The target is the archaeal flavin prenyltransferase UbiX: MGEVVIAITGASGAIYGKRLLEVLNEMSIATRLVVTESGELTLKHECNMTKEELSEMTNSTLEDQSNVGGKSASGSSKIDAVVICPCSGTTIGKLAAGIGDNLVTRSAIVAMKERRKLIIVPREAPYATIHLENMAKLSSMDTIVIPASPGFYNHPKSIDDLVDFVIARILDHIGYEHSIGKRWTGEEIN

The starting design is a 93-residue minibinder: GDKEIAKRFKKVAKTIASKKEPSKKELEEAKKELKEIVKEAEKAKNKEEFTVLLVYSYVIINDIEKGKKKKAKRYLKDLYEDAAGVEAKLAAQ

Structure prediction before any mutation:
């Protein structure tokens, strides 16, 4: 079983990346963490954490976003998936254009080349048409697109319930067995 | 109305997500319906409530056009769940 690369970019929703790392750690899945400069700001602002604290808490291997030669971007490394969570519109645009100018984007480009699973978790409000077109383009190249959606319609009892809605969907698309995110969908099966 | 738009997203998604192996024709019909619903959602009073449904619709339409049936079906399950939530929220208003 290979490692999962978790990348945190500057979109709102750093808690999704944090929670994903927590869940993967609980499942004993080895992770590598890469945080962009913008992602460090959102992680600090939204979660009151540094990337070093998050890495230590989740037993993740921290790699510097400027180190484009890092193992997260190595074709010979045993990497099963790259998850960009949250994924900024800037990062989506770079990937749609094939730009691999930091460890996050380079890891994603290598995942495309190596046919590793690539999952992006976009968070924009509102989405511009170009963002939607970029997501569709990436999806046509086998990228999995899972928007970070606040799950308020299920009457969540905590912020964790909202976050786990998205985490469960990510795990489903990766193909991991889990029991995260049980929720009401608005209708019962009759 | 906006509640009816959410119901239309839910219905088209449920129609395909409930099938074990949807046909190409059924997927093409779903794509056509999704394109029409997307046009209405982009003009809707509460258009911001449809943001996630629009993301999934764009990727689903593209996957159907590229013949990626299994991927499209998976996204249609996600669309169904989110559309049900939006419908319930709008009904409570």
């Amino acid at each position: 079983m290979g490692e999962v690369v978790i990348a945190i970019t500057g979109a709102s929703g750093a808690i999704y990346g944090k929670r994903l790392l927590e869940v993967l750690n609980e499942m004993s899945i080895a992770t590598r963490l890469v945080v962009t400069e913008s992602g460090e700001l959102t992680l600090k602002h939204e979660c009151n954490m540094t990337k070093e604290e998050l890495s230590e808490m989740t037993n993740s291997t921290l790699e510097d976003q400027s180190n484009v030669g890092g193992k997260s971007a190595s074709g010979s490394s045993k990497i099963d998936a790259v998850v960009i969570c949250p994924c900024s519109g800037t990062t989506i645009g770079k990937l749609a254009a094939g730009i691999g100018d930091n460890l996050v984007t380079r890891s994603a480009i290598v995942a495309m080349k190596e046919r590793r699973k690539l999952i992006i978790v976009p968070r924009e409000a509102p989405y511009a048409t170009i963002h939607l077109e970029n997501m569709a383009k990436l999806s046509s190249m086998d990228t999995i697109v899972i928007p970070a959606s606040p799950g308020f319609y299920n009457h969540p009892k905590s912020i964790d319930d909202l976050v786990d809605f998205v985490i469960a969907r990510i795990l489903d698309h990766i193909g991991y067995e889990h029991s995260i995110g049980k929720r009401w969908t608005g209708e019962e099966i009759n | 109305g906006d509640k009816e738009i959410a119901k239309r997203f839910k219905k088209v998604a449920k129609t395909i997500a409930s099938k074990k192996e949807p046909s190409k024709k059924e997927l093409e019909e779903a794509k056509k319906e999704l394109k029409e619903i997307v046009k209405e959602a982009e003009k809707a009073k509460n258009k911001e409530e449809f943001t996630v449904l629009l993301v999934y619709s764009y990727v689903i339409i593209n996957d159907i056009e590229k013949g990626k049936k299994k991927k499209a079906k998976r996204y249609l399950k996600d669309l169904y769940e989110d559309a049900a939530g939006v419908e319930a929220k709008l009904a409570a208003q």

Binder helix 3 lies across a largely nonpolar patch of the target that includes Y127, L132, M135, A136, V145 and P147. Helix 4 faces a more polar surface around target R169, D172 and H173. Throughout, residues numbered above 100 are the target's, and the rest are the binder's.

All structures and outcomes here are computed, not measured. Each step is compared with the parent sequence, the best design up to that point.

## Step 1: Y56H

Upon Y56H, the complex is predicted to form far less readily. Y56 rests against target P147 and hydrogen-bonds to R169. The shorter histidine may be unable to do both, although the variant cannot be placed reliably on the target.

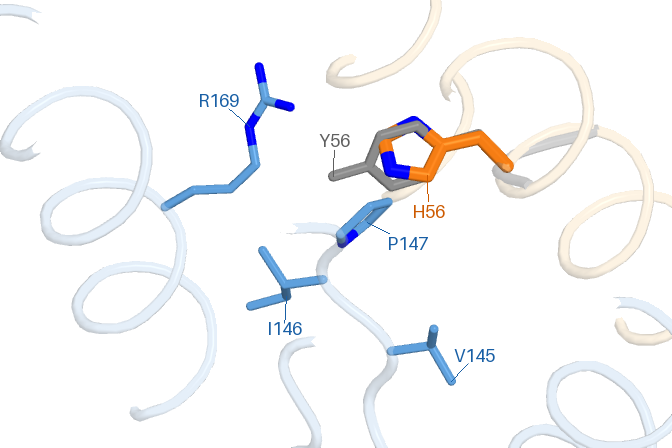
Y56H is overlaid on the parent's pose near target P147 and R169, with the old side chain gray, the new one orange and target residues blue. Each close-up shows one of several predicted models, with close polar atoms joined by dashes; the text goes by what most predictions agree on, which may be fewer bonds.

## Step 2: D78Y

Provided D78Y is present, the binder's hold is expected to tighten greatly. Aspartate forms a salt bridge with target R169 and a hydrogen bond to H173. Tyrosine gives up the salt bridge, still bonds to H173, and lies against I146, R169 and H173. Broader packing apparently outweighs the charge pair. The swap is kept.

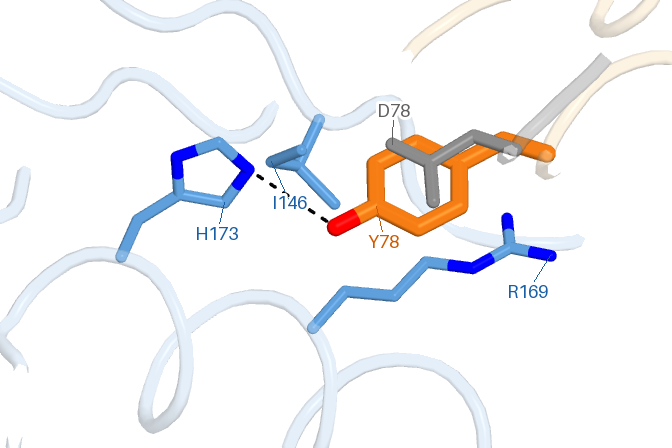
D78Y is shown with target I146, R169 and H173.

## Step 3: A17I/R74K

A17I/R74K brings no predicted change from the parent sequence. In helix 1, position 17 loses its contact with target I189, while lysine at 74 meets H173 as arginine does. Neither swap is kept.

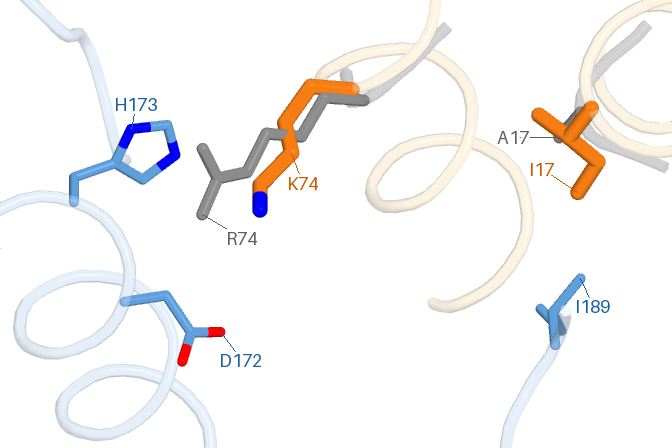
A17I and R74K appear with target D172, H173 and I189.

## Step 4: E42F/T51D

The modelled interface after E42F/T51D is more stable. In helix 2, E42 only grazes target L132, whereas phenylalanine packs against it, a natural match for a nonpolar side chain. Position 51 stays against Y127, and binder L54 and Y58 gain contacts with L132 and E133, respectively. The two swaps cannot be credited separately, and both join the parent sequence.

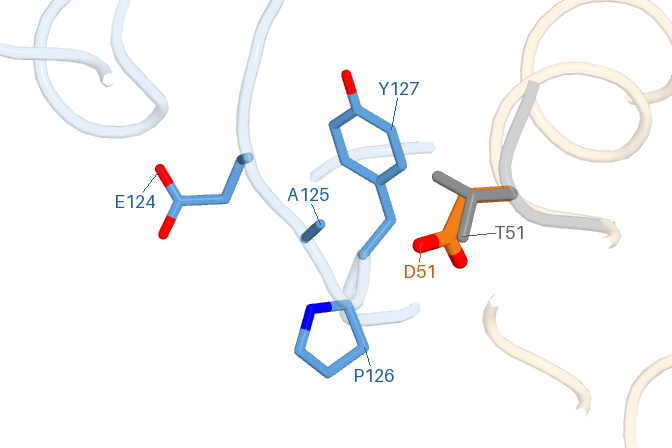
T51D is shown beside the target loop from E124 to Y127.

## Step 5: V86M

V86M leaves the predicted interaction essentially alone. Valine, in helix 4, only brushes target F152, and methionine finds no lasting partner. Binder K47 and D51 gain hydrogen bonds to the Y127 backbone without evident benefit, so V86 stays.

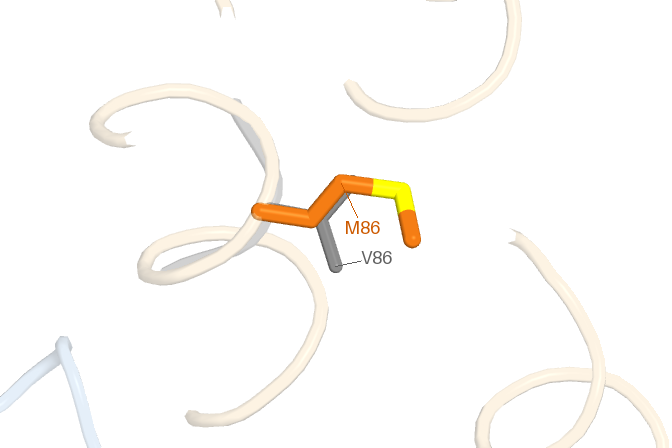
V86M is shown with no target residue near enough to draw.

## Step 6: Y58L

According to the prediction, Y58L makes the binder far worse at holding the target. Tyrosine reaches from helix 3 across target L132 and E133. Leucine retains only L132, and binder V59 loses touch with V145. The site seems to need the ring's reach as well as nonpolar character.

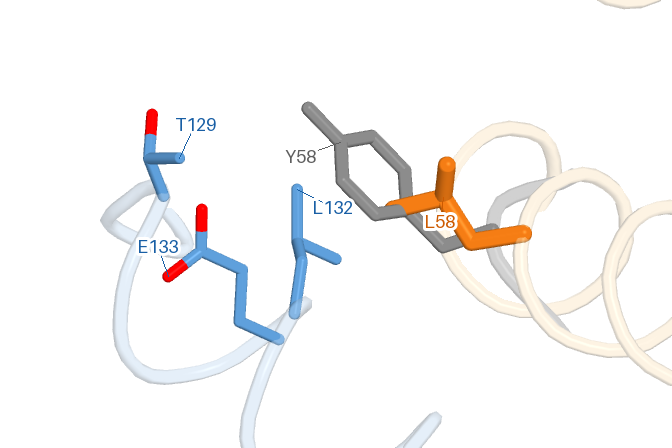
Y58L is shown with target T129, L132 and E133.

## Step 7: N62A

Upon N62A, the complex is predicted to form more readily. Alanine sacrifices a hydrogen bond to the backbone of target A136 but still sits against that residue. Binder Y58 now reaches A136, V59 meets M135, and D51 meets P126, suggesting that a smaller side chain lets helix 3 settle better. The swap is carried forward.

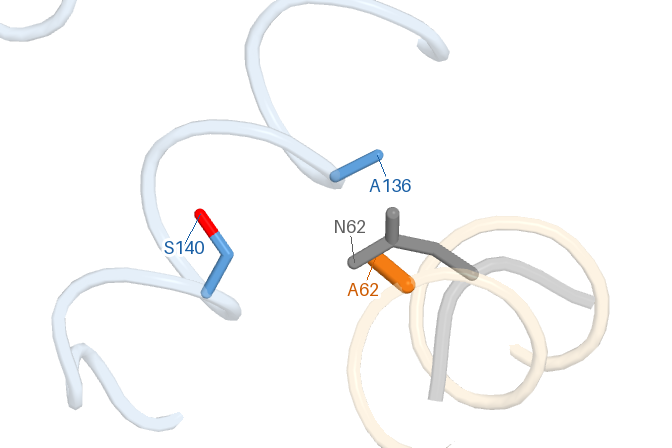
N62A appears with target A136 and S140.

## Step 8: Y58K/Y78T

With Y58K/Y78T present, the binder's hold is expected to loosen sharply. Lysine merely skims target L132 and A136, where tyrosine packs, and threonine keeps R169 but loses H173. The hydrogen bond from binder Y56 to R169 also disappears. Losing either ring could contribute.

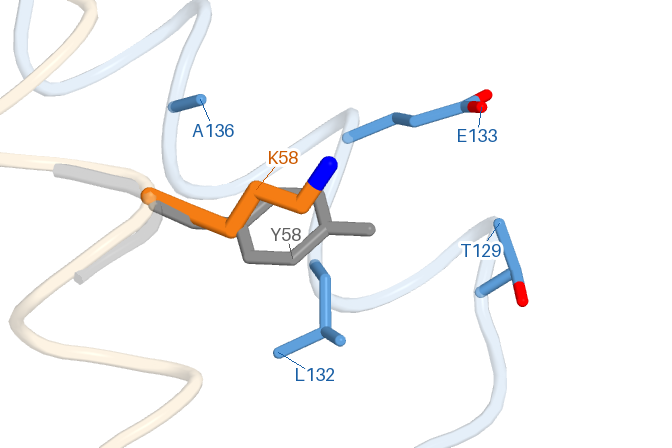
Y58K is shown with target L132, E133 and A136.

## Step 9: K66Q

K66Q is a predicted regression from the parent sequence. Both side chains touch target S140, so local contacts do not explain the result. Lysine's charge may suit a region that includes the acidic D142.

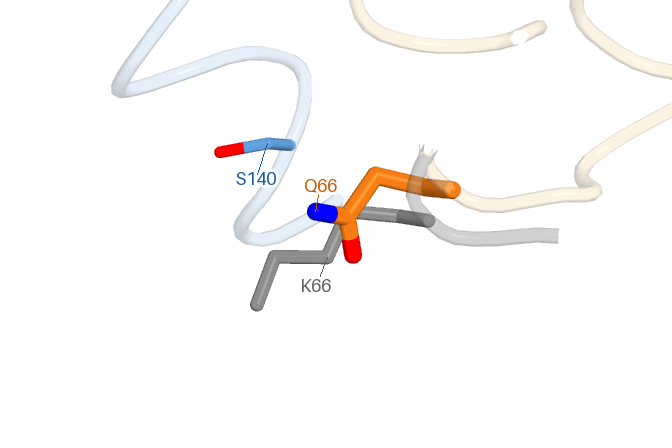
K66Q is shown beside target S140.

## Step 10: Y78R

The modelled interface after Y78R is less stable. Arginine gains a salt bridge with target D172, but loses the packing and hydrogen bond at H173 and brings a positive charge close to R169. These costs probably exceed the gain, and Y78 stays.

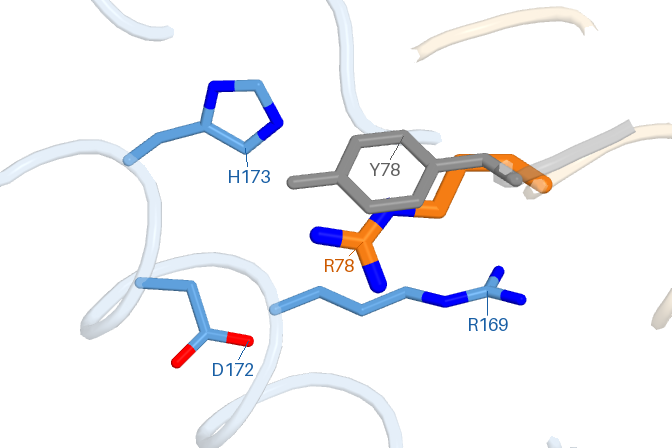
Y78R appears with target R169, D172 and H173.

## Step 11: Y75F

The thing to know about Y75F is that it leaves predicted binding about the same. Removing the hydroxyl ends a hydrogen bond to the backbone of target V145, and the ring rests on H173 instead. That bond appears dispensable, but the swap offers no advantage and is dropped.

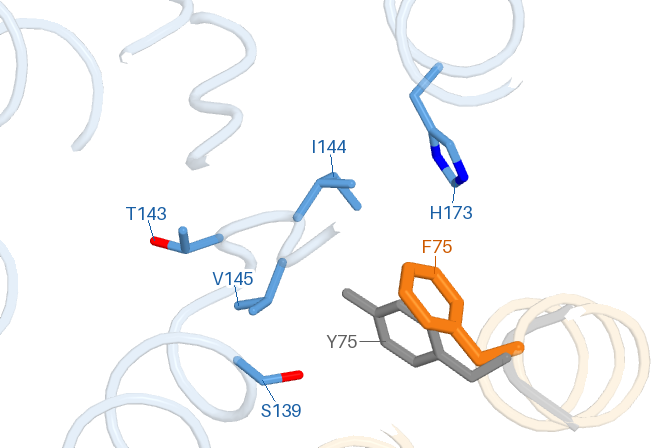
Y75F is shown with target I144, V145 and H173.

## Step 12: K71N

According to the prediction, K71N makes the binder no better or worse at holding the target. Lysine hydrogen-bonds to target S139 and T143 and touches I144, while asparagine makes no persistent contact. Perhaps those bonds only repay the cost of displacing water and ordering a flexible side chain. K71 stays.

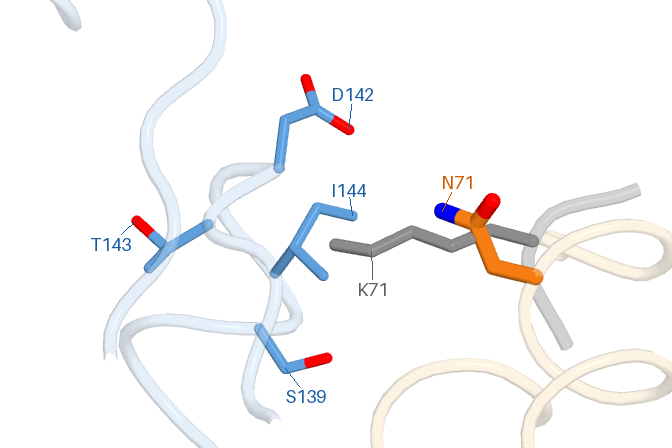
K71N is shown with target S139, T143 and I144.

## Step 13: D51N/Y75F

Upon D51N/Y75F, the complex is predicted to form about as readily. Asparagine keeps target Y127 but loses P126, and phenylalanine trades the V145 hydrogen bond for contact with I146 and H173. A negative charge at 51 seems unnecessary. The parent sequence is unchanged.

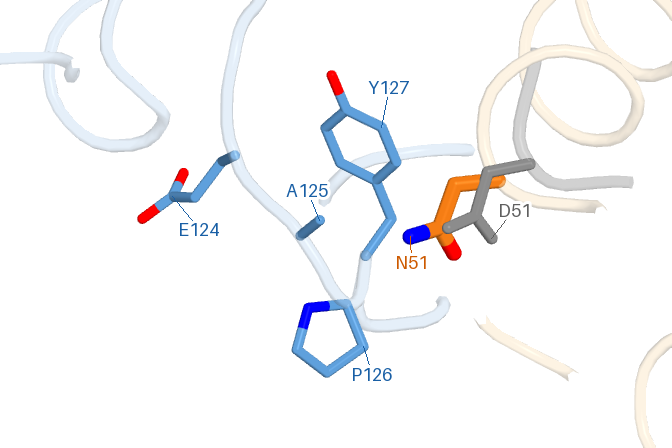
D51N appears beside target E124, A125, P126 and Y127.

## Step 14: V59F/A88L

With V59F/A88L present, the binder's hold is expected to loosen greatly. Phenylalanine keeps valine's partners, target M135, S139 and V145, and adds A136. However, binder Y58 and A62 both lose A136, and Y58 also loses E133. Leucine at 88 reaches F152, where alanine has no stable contact. The ring may wedge helix 3 away from the target, though neither swap is tested alone.

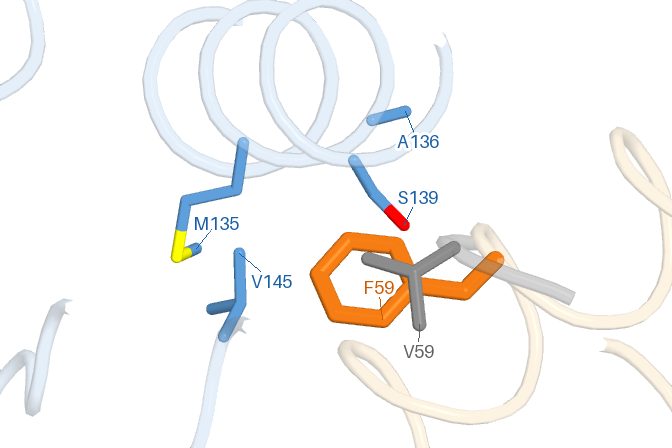
V59F is shown with target M135, A136, S139 and V145.

## Step 15: V59R

V59R is a large predicted regression from the parent sequence. Valine nestles among target M135, S139 and V145, a mostly nonpolar site that probably cannot accommodate a long, charged side chain. No dependable bound arrangement emerges for the variant, so its contacts are unknown.

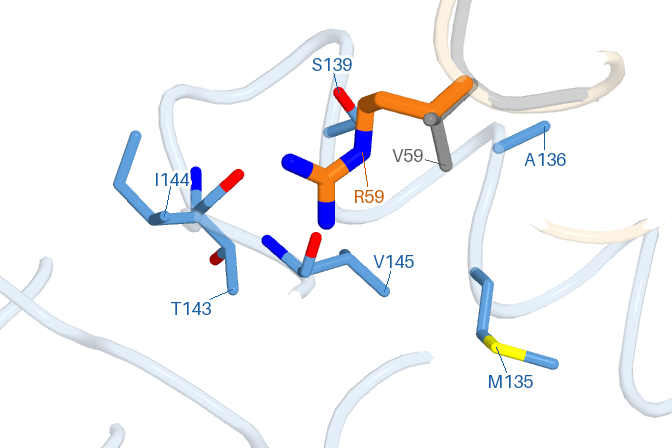
V59R is overlaid on the parent's pose near target M135, S139 and V145.

## Step 16: K47R/Y80F

The modelled interface after K47R/Y80F is about as stable as before. Arginine hydrogen-bonds to the backbone of target Y127, where lysine has no regular partner. Phenylalanine gives up tyrosine's bond to E187 and leans on I189. The effects may be small or may cancel, and neither swap is kept.

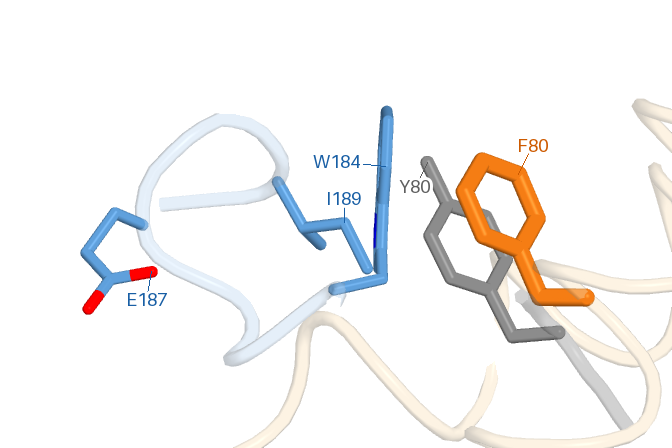
Y80F appears with target W184, E187 and I189.

## Step 17: Y75N/A88Q

Y75N/A88Q leaves the predicted interaction much as it is. Asparagine loses the bond to target V145 without replacing it, and glutamine, in place of the unengaged alanine, only grazes F152 and Y153. Even the ring at 75 seems optional. The pair is set aside.

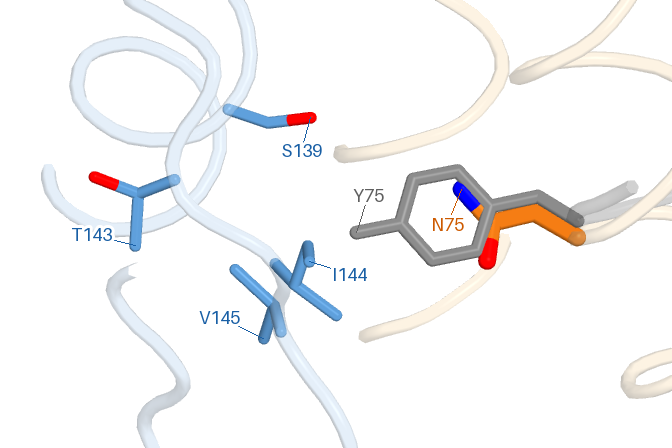
Y75N is shown with target S139, T143, I144 and V145.

## What the target favors

The best design carries E42F/T51D/N62A/D78Y and is predicted, with a confidently modelled interface, to bind far better than the start: GDKEIAKRFKKVAKTIASKKEPSKKELEEAKKELKEIVKEAFKAKNKEEFDVLLVYSYVIIADIEKGKKKKAKRYLKYLYEDAAGVEAKLAAQ

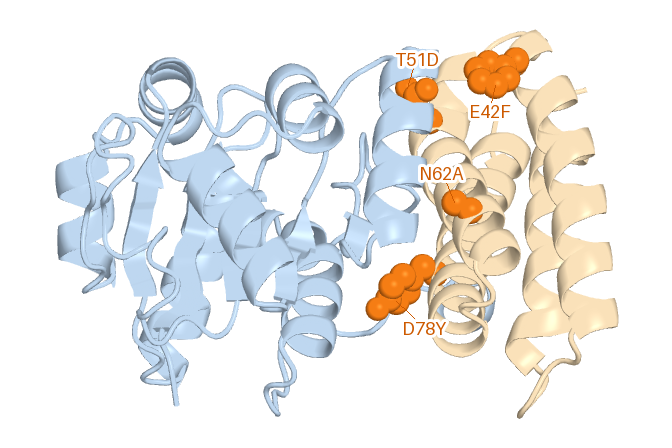
The whole final complex shows the target in pale blue and the binder in pale orange, with side chains that differ from the start as orange spheres.

The predictions favor a helix 3 that fits the target's nonpolar patch closely. This means tyrosine at 56 to span P147 and R169, tyrosine at 58 to cover L132, E133 and A136, a compact valine at 59, and a small alanine at 62. Lysine is preferred to glutamine at 66. Phenylalanine at 42 and aspartate at 51 are favored as a pair. On helix 4, tyrosine at 78, lying against target R169 and H173, does better than either aspartate or arginine.

The predictions disfavor shortening the tyrosines at 56 and 58, putting arginine or probably any bulky residue at 59, and placing a positive charge at 78 beside R169. Positions 71 and 75 tolerate change despite their hydrogen bonds. On this surface, well-fitted packing appears to count for more than additional polar links.